# Side-chain mutations in a minibinder designed against ZapA

The site on the cell division protein ZapA from Apibacter poses a mixed chemical problem. Its helices and strands present a broad surface of aliphatic side chains, bordered by a tyrosine and several charged and polar groups. A binder must cover the nonpolar surface while leaving those groups either paired or exposed to water.

Target sequence: MSQKVNIRIAGRSYPLVVKNEEEEVLRKAAKRIEEYVSTFENNYNINEKQDALAMSALQLASELENLINKNSEEKSEILLRIKKISNLVTTDK

Starting minibinder, 64 residues: SESLIEQAERILARAERLAKRLIREIRESGDDSPEARAQILGLRLFIIVAQQAREALRRRRRNS

Structure prediction before any mutation:
């Protein structure tokens, strides 16, 4: 079953529809984002929460770019291996 | 030459496009594991954060 969960990020509330078993994961992710925002506020003495959010978003964007490149290479290699195995099985039959 | 605010907007726009693409790829793969679902949730939250950050940067650009 699904439910609407309201998540606060940088002082704004966002409704997301998630499955009931996903609520804990969602709240942990939101807490992690708020920790980034607080870190930038404190470390750089940022007075405006939306500016701290922008800095946090840039840091997360950099991390996403690195993750996508690594996972894309690993995913392609794994898919290639699976395709080779599938071809061997189908041609034997 | 491009300002720092404009560069930040481009970086966030690119990252938002990458996040949307990755969500689509996970859904098209048919992977419905808890790990895949958690990845999609994280990407959905990042898209919200990126959109909010881009709005804030657009306001700063207009005021500068």
């Amino acid at each position: 079953m699904s439910q609407k969960v309201n998540i606060r990020i940088a002082g704004r509330s966002y409704p997301l529809v998630v499955k009931n078993e996903e609520e804990e994961v969602l709240r942990k992710a939101a807490k992690r984002i708020e920790e980034y925002v607080s870190t930038f506020e404190n470390n750089y003495n940022i007075n405006e929460k939306q500016d701290a959010l922008a800095m946090s978003a840039l840091q997360l964007a950099s991390e996403l770019e690195n993750l996508i490149n690594k996972n894309s290479e690993e995913k392609s290699e794994i898919l290639l291996r699976i395709k080779k195995i599938s071809n061997l099985v189908t041609t034997d039959k | 030459s491009e300002s720092l605010i404009e560069q930040a907007e481009r970086i966030l726009a690119r990252a938002e496009r990458l996040a949307k693409r990755l969500i689509r790829e996970i859904r098209e793969s048919g992977d419905d594991s808890p790990e895949a679902r958690a990845q999609i949730l994280g990407l959905r939250l990042f898209i919200i954060v990126a959109q909010q950050a881009r709005e804030a940067l657009r306001r700063r650009r207009r005021n500068s």

All structures and changes in binding described here come from computation, not experiment. In the starting model, binder helix 1 lies along target A57 to I68, while helix 2 spans both helices and strands of the target. Each variant is made from and compared with the template, the best design up to that point.

## 1. R37H and L45Y

Together, R37H and L45Y give a large predicted loss. In the template, binder R37 forms a salt bridge with target E21, and binder L45 sits among target L16, L26, A29 and I33. The variant cannot be placed reliably, so its contacts are unknown. Tyrosine may be too bulky and polar for this aliphatic pocket, although neither mutation is tested alone.

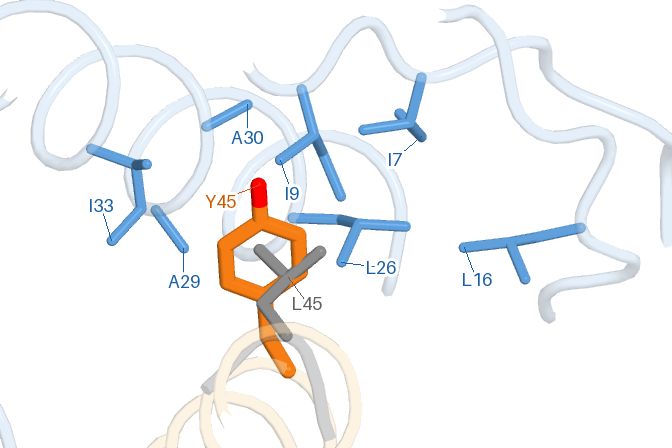
L45Y among target residues including L26, A29 and I33, with the old side chain gray, the new one orange and target residues blue. Only one of the repeated predictions is pictured each time, with dashes for its possible hydrogen bonds; the discussion ignores those that don't recur across predictions.

## 2. L12V and L45Q

Predicted affinity is far lower with L12V and L45Q, and no dependable binding mode emerges. Binder L12 originally rests against target A57 and L58, which a shorter valine may reach less well. Glutamine at binder position 45 would put an amide in a nonpolar pocket. Either change could contribute, and both are discarded.

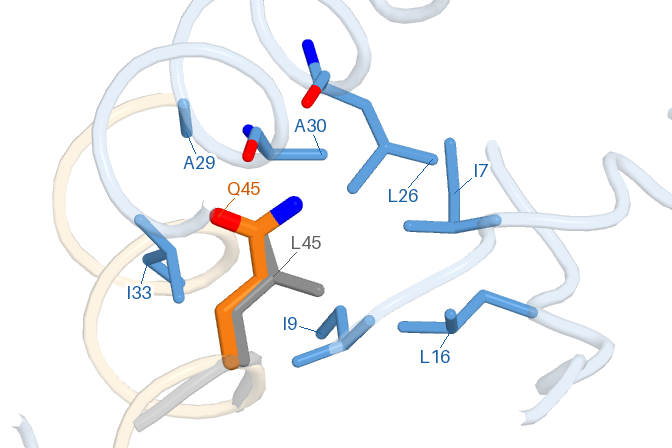
L45Q, laid onto the template's pose, with target L16, L26, A29 and I33.

## 3. A8R and R59S

The variant carrying A8R and R59S underperforms in silico. Binder R8 touches target L58 as the alanine did. Binder S59 removes a positive charge near target R12 but makes no lasting contact. Elsewhere, binder L41 gains target L26, while binder R37 loses its salt bridge to target E21 and binder Q52 loses contact with target R12. Any relief of repulsion appears to be outweighed.

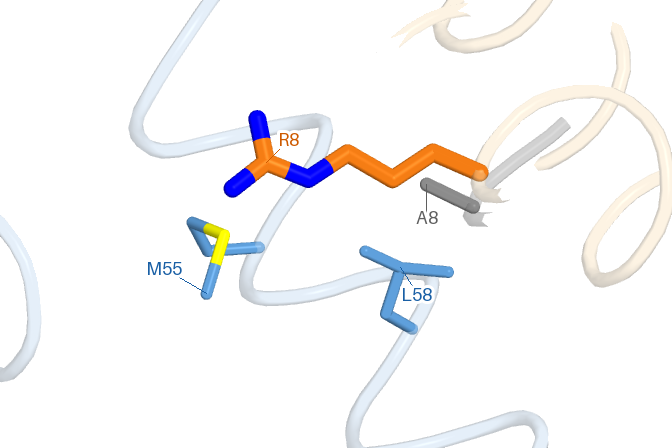
A8R beside target M55 and L58.

## 4. R60V

R60V probably lowers predicted affinity. Binder R60 forms a salt bridge with target D51, whereas valine only grazes that residue, and the bridge between binder R37 and target E21 also disappears. A short nonpolar side chain cannot pair with a carboxylate, which would account for a loss. The template keeps R60.

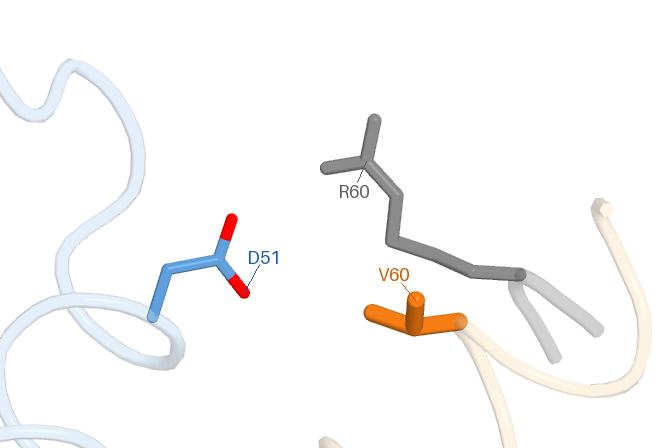
R60V next to target D51.

## 5. A19M and R37K

Combining A19M with R37K is predicted to be strongly deleterious. In the template, binder A19 makes marginal contact with target L64, and binder R37 lies against target E22 while pairing with E21. Methionine adds bulk, and lysine keeps the charge but changes its reach and geometry. The modelled complex is too uncertain to show which matters.

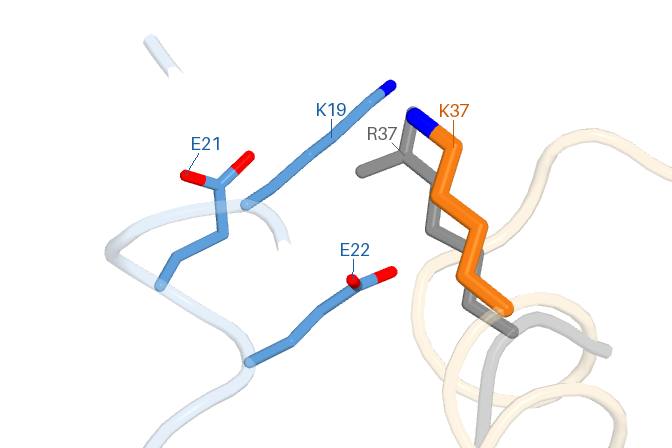
R37K, superimposed on the template's pose, near target K19, E21 and E22.

## 6. I5L and Q52W

I5L and Q52W produce a large predicted gain, and this variant becomes the template. Binder position 5 has no persistent target contact before or after. Binder Q52 was hydrogen-bonded to target Y14 and Q50; W52 gives up those bonds and lies against target R12, Y14 and L53.

A broad indole ring suits aromatic, aliphatic and arginine neighbours, so Q52W is the likelier source of the gain, though this variant does not isolate it. The gain comes despite binder R37 losing its bridge to target E21 and binder V49 losing contact with target I9.

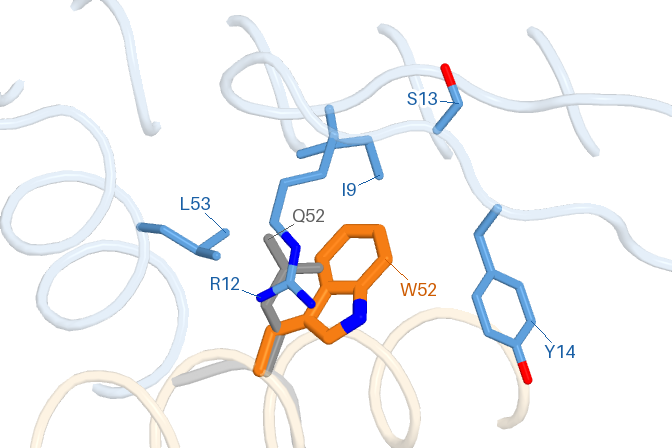
Q52W, with the old binder laid onto the new pose, beside target R12, Y14 and L53.

## 7. A50I

With A50I, predicted affinity falls far below that of the new template. Binder A50 only brushes target A57. Isoleucine makes fuller contact there, but binder A56 and L57 lose their respective contacts with target Q50 and A54. The branched side chain may act as a wedge, lifting the later turns of helix 2 off the target.

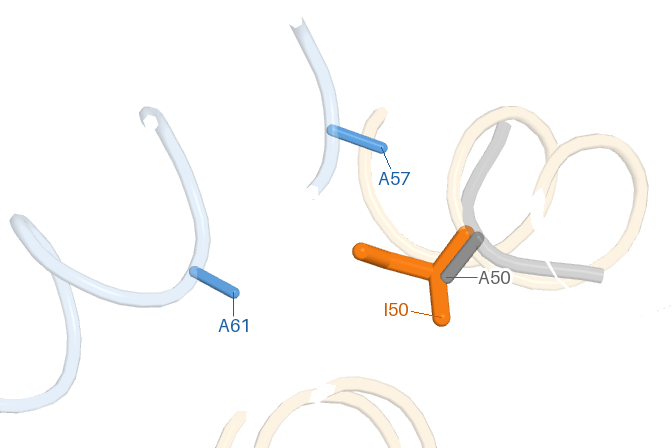
A50I facing target A57 and A61.

## 8. I48S

I48S underperforms by a wide margin in silico. Binder I48 covers Y14 and L16 on a target strand, and the serine variant has no well-defined bound position. A small hydroxyl-bearing side chain probably cannot replace the nonpolar surface that isoleucine offers these residues.

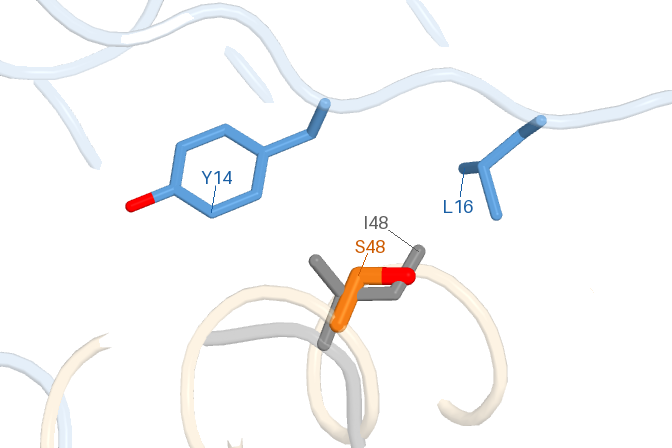
I48S alongside target Y14 and L16.

## 9. L18F and R37H

A predicted loss follows from L18F and R37H. Binder F18 touches target L64 as well as the I68 that leucine reached. Binder H37 hydrogen-bonds to target E22, which arginine only skimmed in this template. Binder Q39 also gains target I82 and S86, while binder L4 loses target L88. These mostly added contacts do not explain the loss.

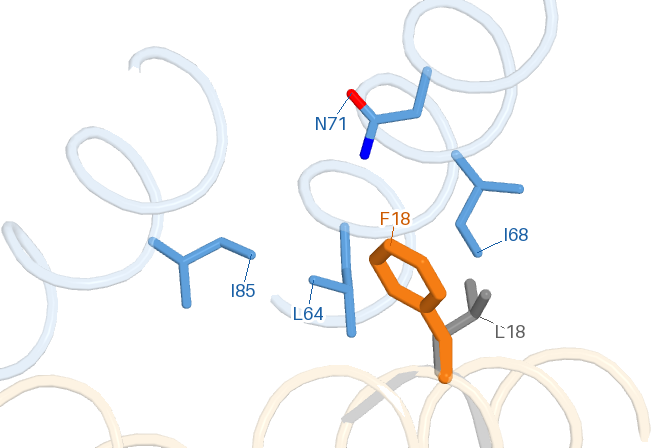
L18F, with the old binder laid onto the new pose, near target L64, I68, N71 and I85.

## 10. V49W and R60Q

Predicted affinity is much lower for V49W with R60Q, and the binder's placement becomes uncertain. In the template, binder V49 fits among target I33, L53 and A57, where an indole may well be too large. Glutamine at binder position 60 also removes the charge that pairs with target D51. The two effects cannot be separated here.

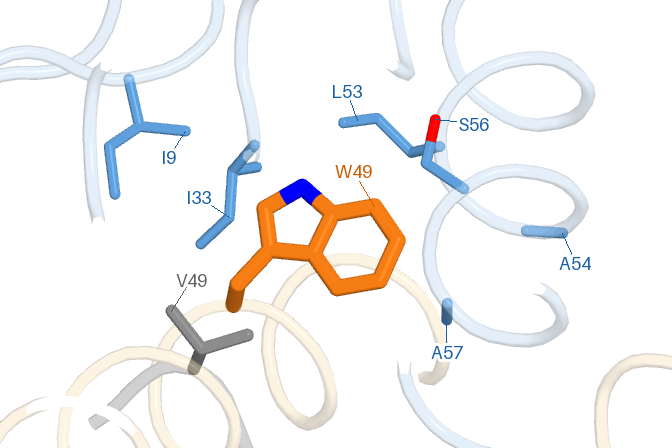
V49W among target residues including I33, L53 and A57.

## 11. A19Y

A19Y is predicted to be highly deleterious. Binder A19 lies just within reach of target L64, and the tyrosine variant yields no trustworthy complex. Together with the methionine in variant 5, this suggests little tolerance for bulk here, whether the crowding is against the target or within the binder.

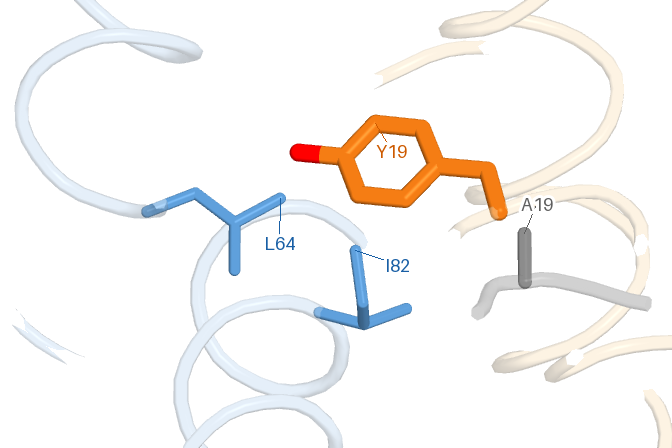
A19Y near target L64 and I82.

## 12. A53M

A53M causes a large predicted loss. Binder A53 sits directly against target A54, and contact between two alanines implies closely spaced backbones. Methionine probably cannot fit without pushing the helices apart, although there is no reliable model of the variant to confirm this.

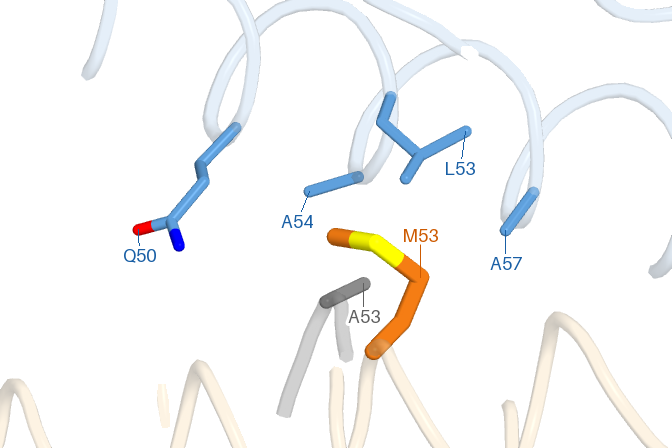
A53M opposite target Q50, L53, A54 and A57.

## 13. W52L

W52L leaves predicted affinity far below the template's. Binder W52 lies against target R12, Y14 and L53, whereas the leucine variant finds no convincing bound arrangement. Hydrophobicity alone therefore seems insufficient, and the size or flat aromatic face of tryptophan probably matters. This supports Q52W as the main contributor in variant 6.

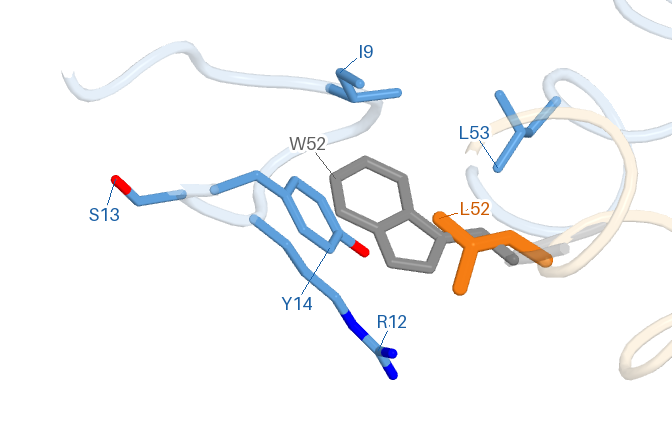
W52L beside target I9, R12, S13, Y14 and L53.

## 14. A53G

A53G outperforms the template in silico and is carried forward with I5L and Q52W. Alanine pressed against target A54, while glycine makes only slight contact with it, so added packing at this position is not the explanation. Removing the methyl group may let helix 2 settle more comfortably against the target, despite glycine's usual cost to helix stability. That reading also fits the result for A53M.

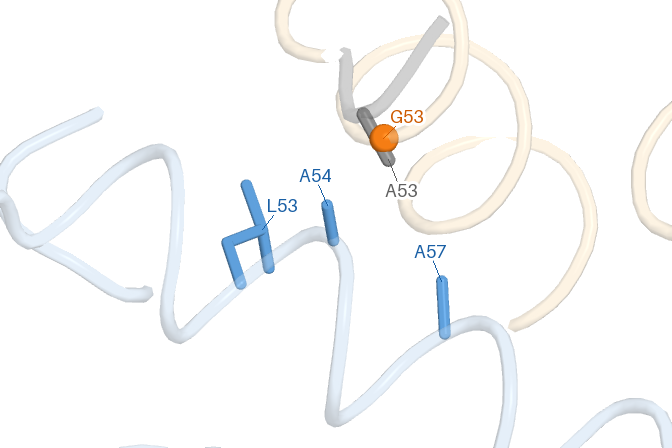
A53G opposite target L53, A54 and A57.

## 15. L4P and A38N

L4P with A38N is predicted to be roughly neutral, and the template is unchanged. Neither leucine nor proline at binder position 4 holds a target contact. Binder N38 meets target V25 more fully than alanine did, but binder R37 loses a salt bridge to target E22 and binder R59 a hydrogen bond to target Q50. Proline may be tolerated because it lies so near the start of the chain.

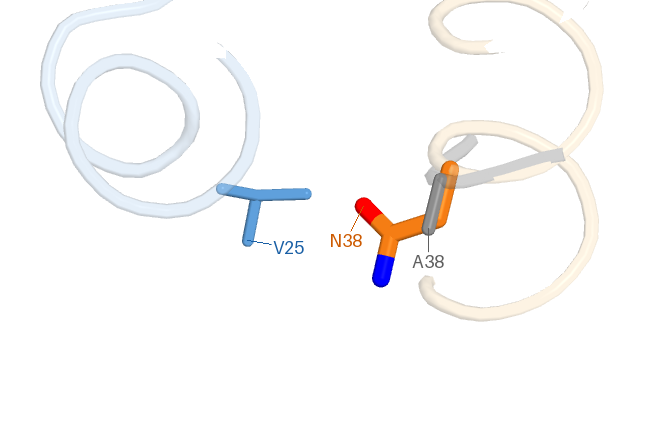
A38N next to target V25.

## 16. A38N

On its own, A38N leaves predicted affinity about the same and is not retained. The asparagine again rests on target V25, and the bridge from binder R37 to target E22 is again lost, so the two changes may offset each other. The similar result also suggests that L4P had little effect in variant 15.

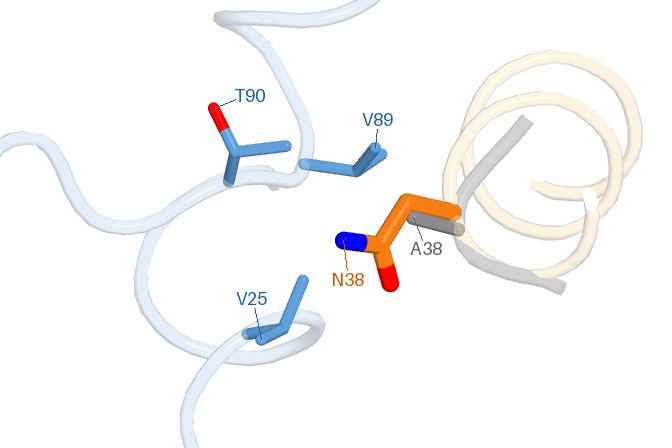
A38N with target V25, V89 and T90.

## 17. R37K and R44I

The pair R37K and R44I underperforms severely in silico, with no reliable binding geometry. In the template, binder R37 pairs with target E22, and binder R44 hydrogen-bonds to the backbone of target V17. An isoleucine side chain cannot make that bond. However, R37K also accompanies the large predicted loss in variant 5, so R44I cannot be singled out.

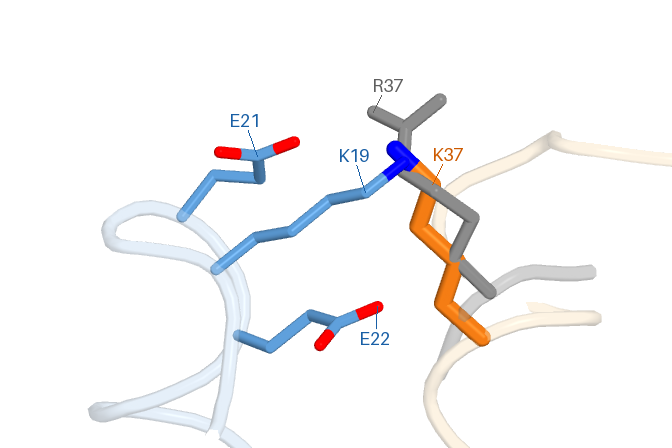
R37K near target K19, E21 and E22.

## 18. A50M

Predicted affinity drops sharply with A50M. Methionine makes fuller contact with target A57 than alanine does, which by itself does not explain the loss. Since flexible methionine and branched isoleucine both fare poorly, size is the likely constraint at binder position 50.

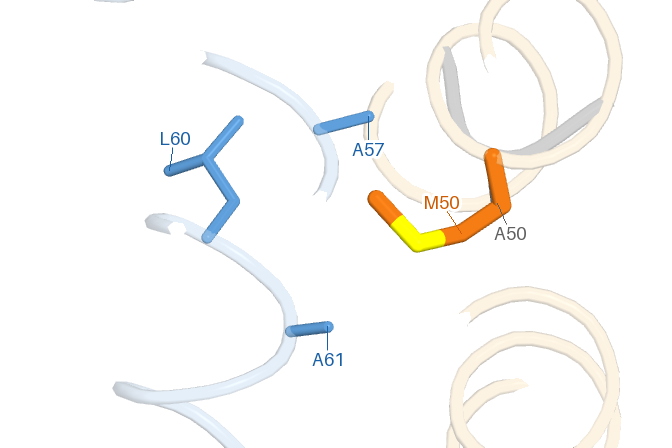
A50M facing target A57, L60 and A61.

## The final design

The best design is variant 14, which carries I5L, Q52W and A53G. Its predicted affinity is far higher than that of the starting design, and its interface is modelled with confidence.

Final sequence: SESLLEQAERILARAERLAKRLIREIRESGDDSPEARAQILGLRLFIIVAQWGREALRRRRRNS

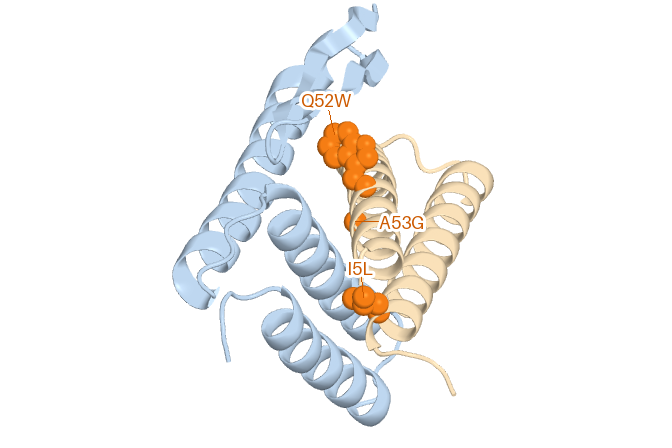
The whole final complex, with the target pale blue, the binder pale orange and the side chains that differ from the start as orange spheres.

## What this target wants from a binder

The predictions favor an aliphatic core on binder helix 2. L45 occupies the pocket around target L26, A29 and I33, I48 covers target Y14 and L16, and V49 meets target I33 and A57. Polar or much larger replacements fare poorly, though only I48 is tested alone. Binder L41, F46 and the nonpolar face of helix 1 extend this surface. At binder position 52, tryptophan against target R12, Y14 and L53 is strongly preferred.

Where the binder approaches target A54 and A57, the predictions favor very small residues: glycine at binder position 53 and alanine at 50. Bulk is best avoided at both, and at binder position 19, because light contact need not mean spare room.

Around the edge, the favored design keeps binder E55 paired with target R12, R37 with target E22 and R60 with target D51, while binder R44 bonds to the target backbone at V17. Evidence for these polar contacts individually is weaker, with only R60 tested alone and its replacement probably a predicted loss.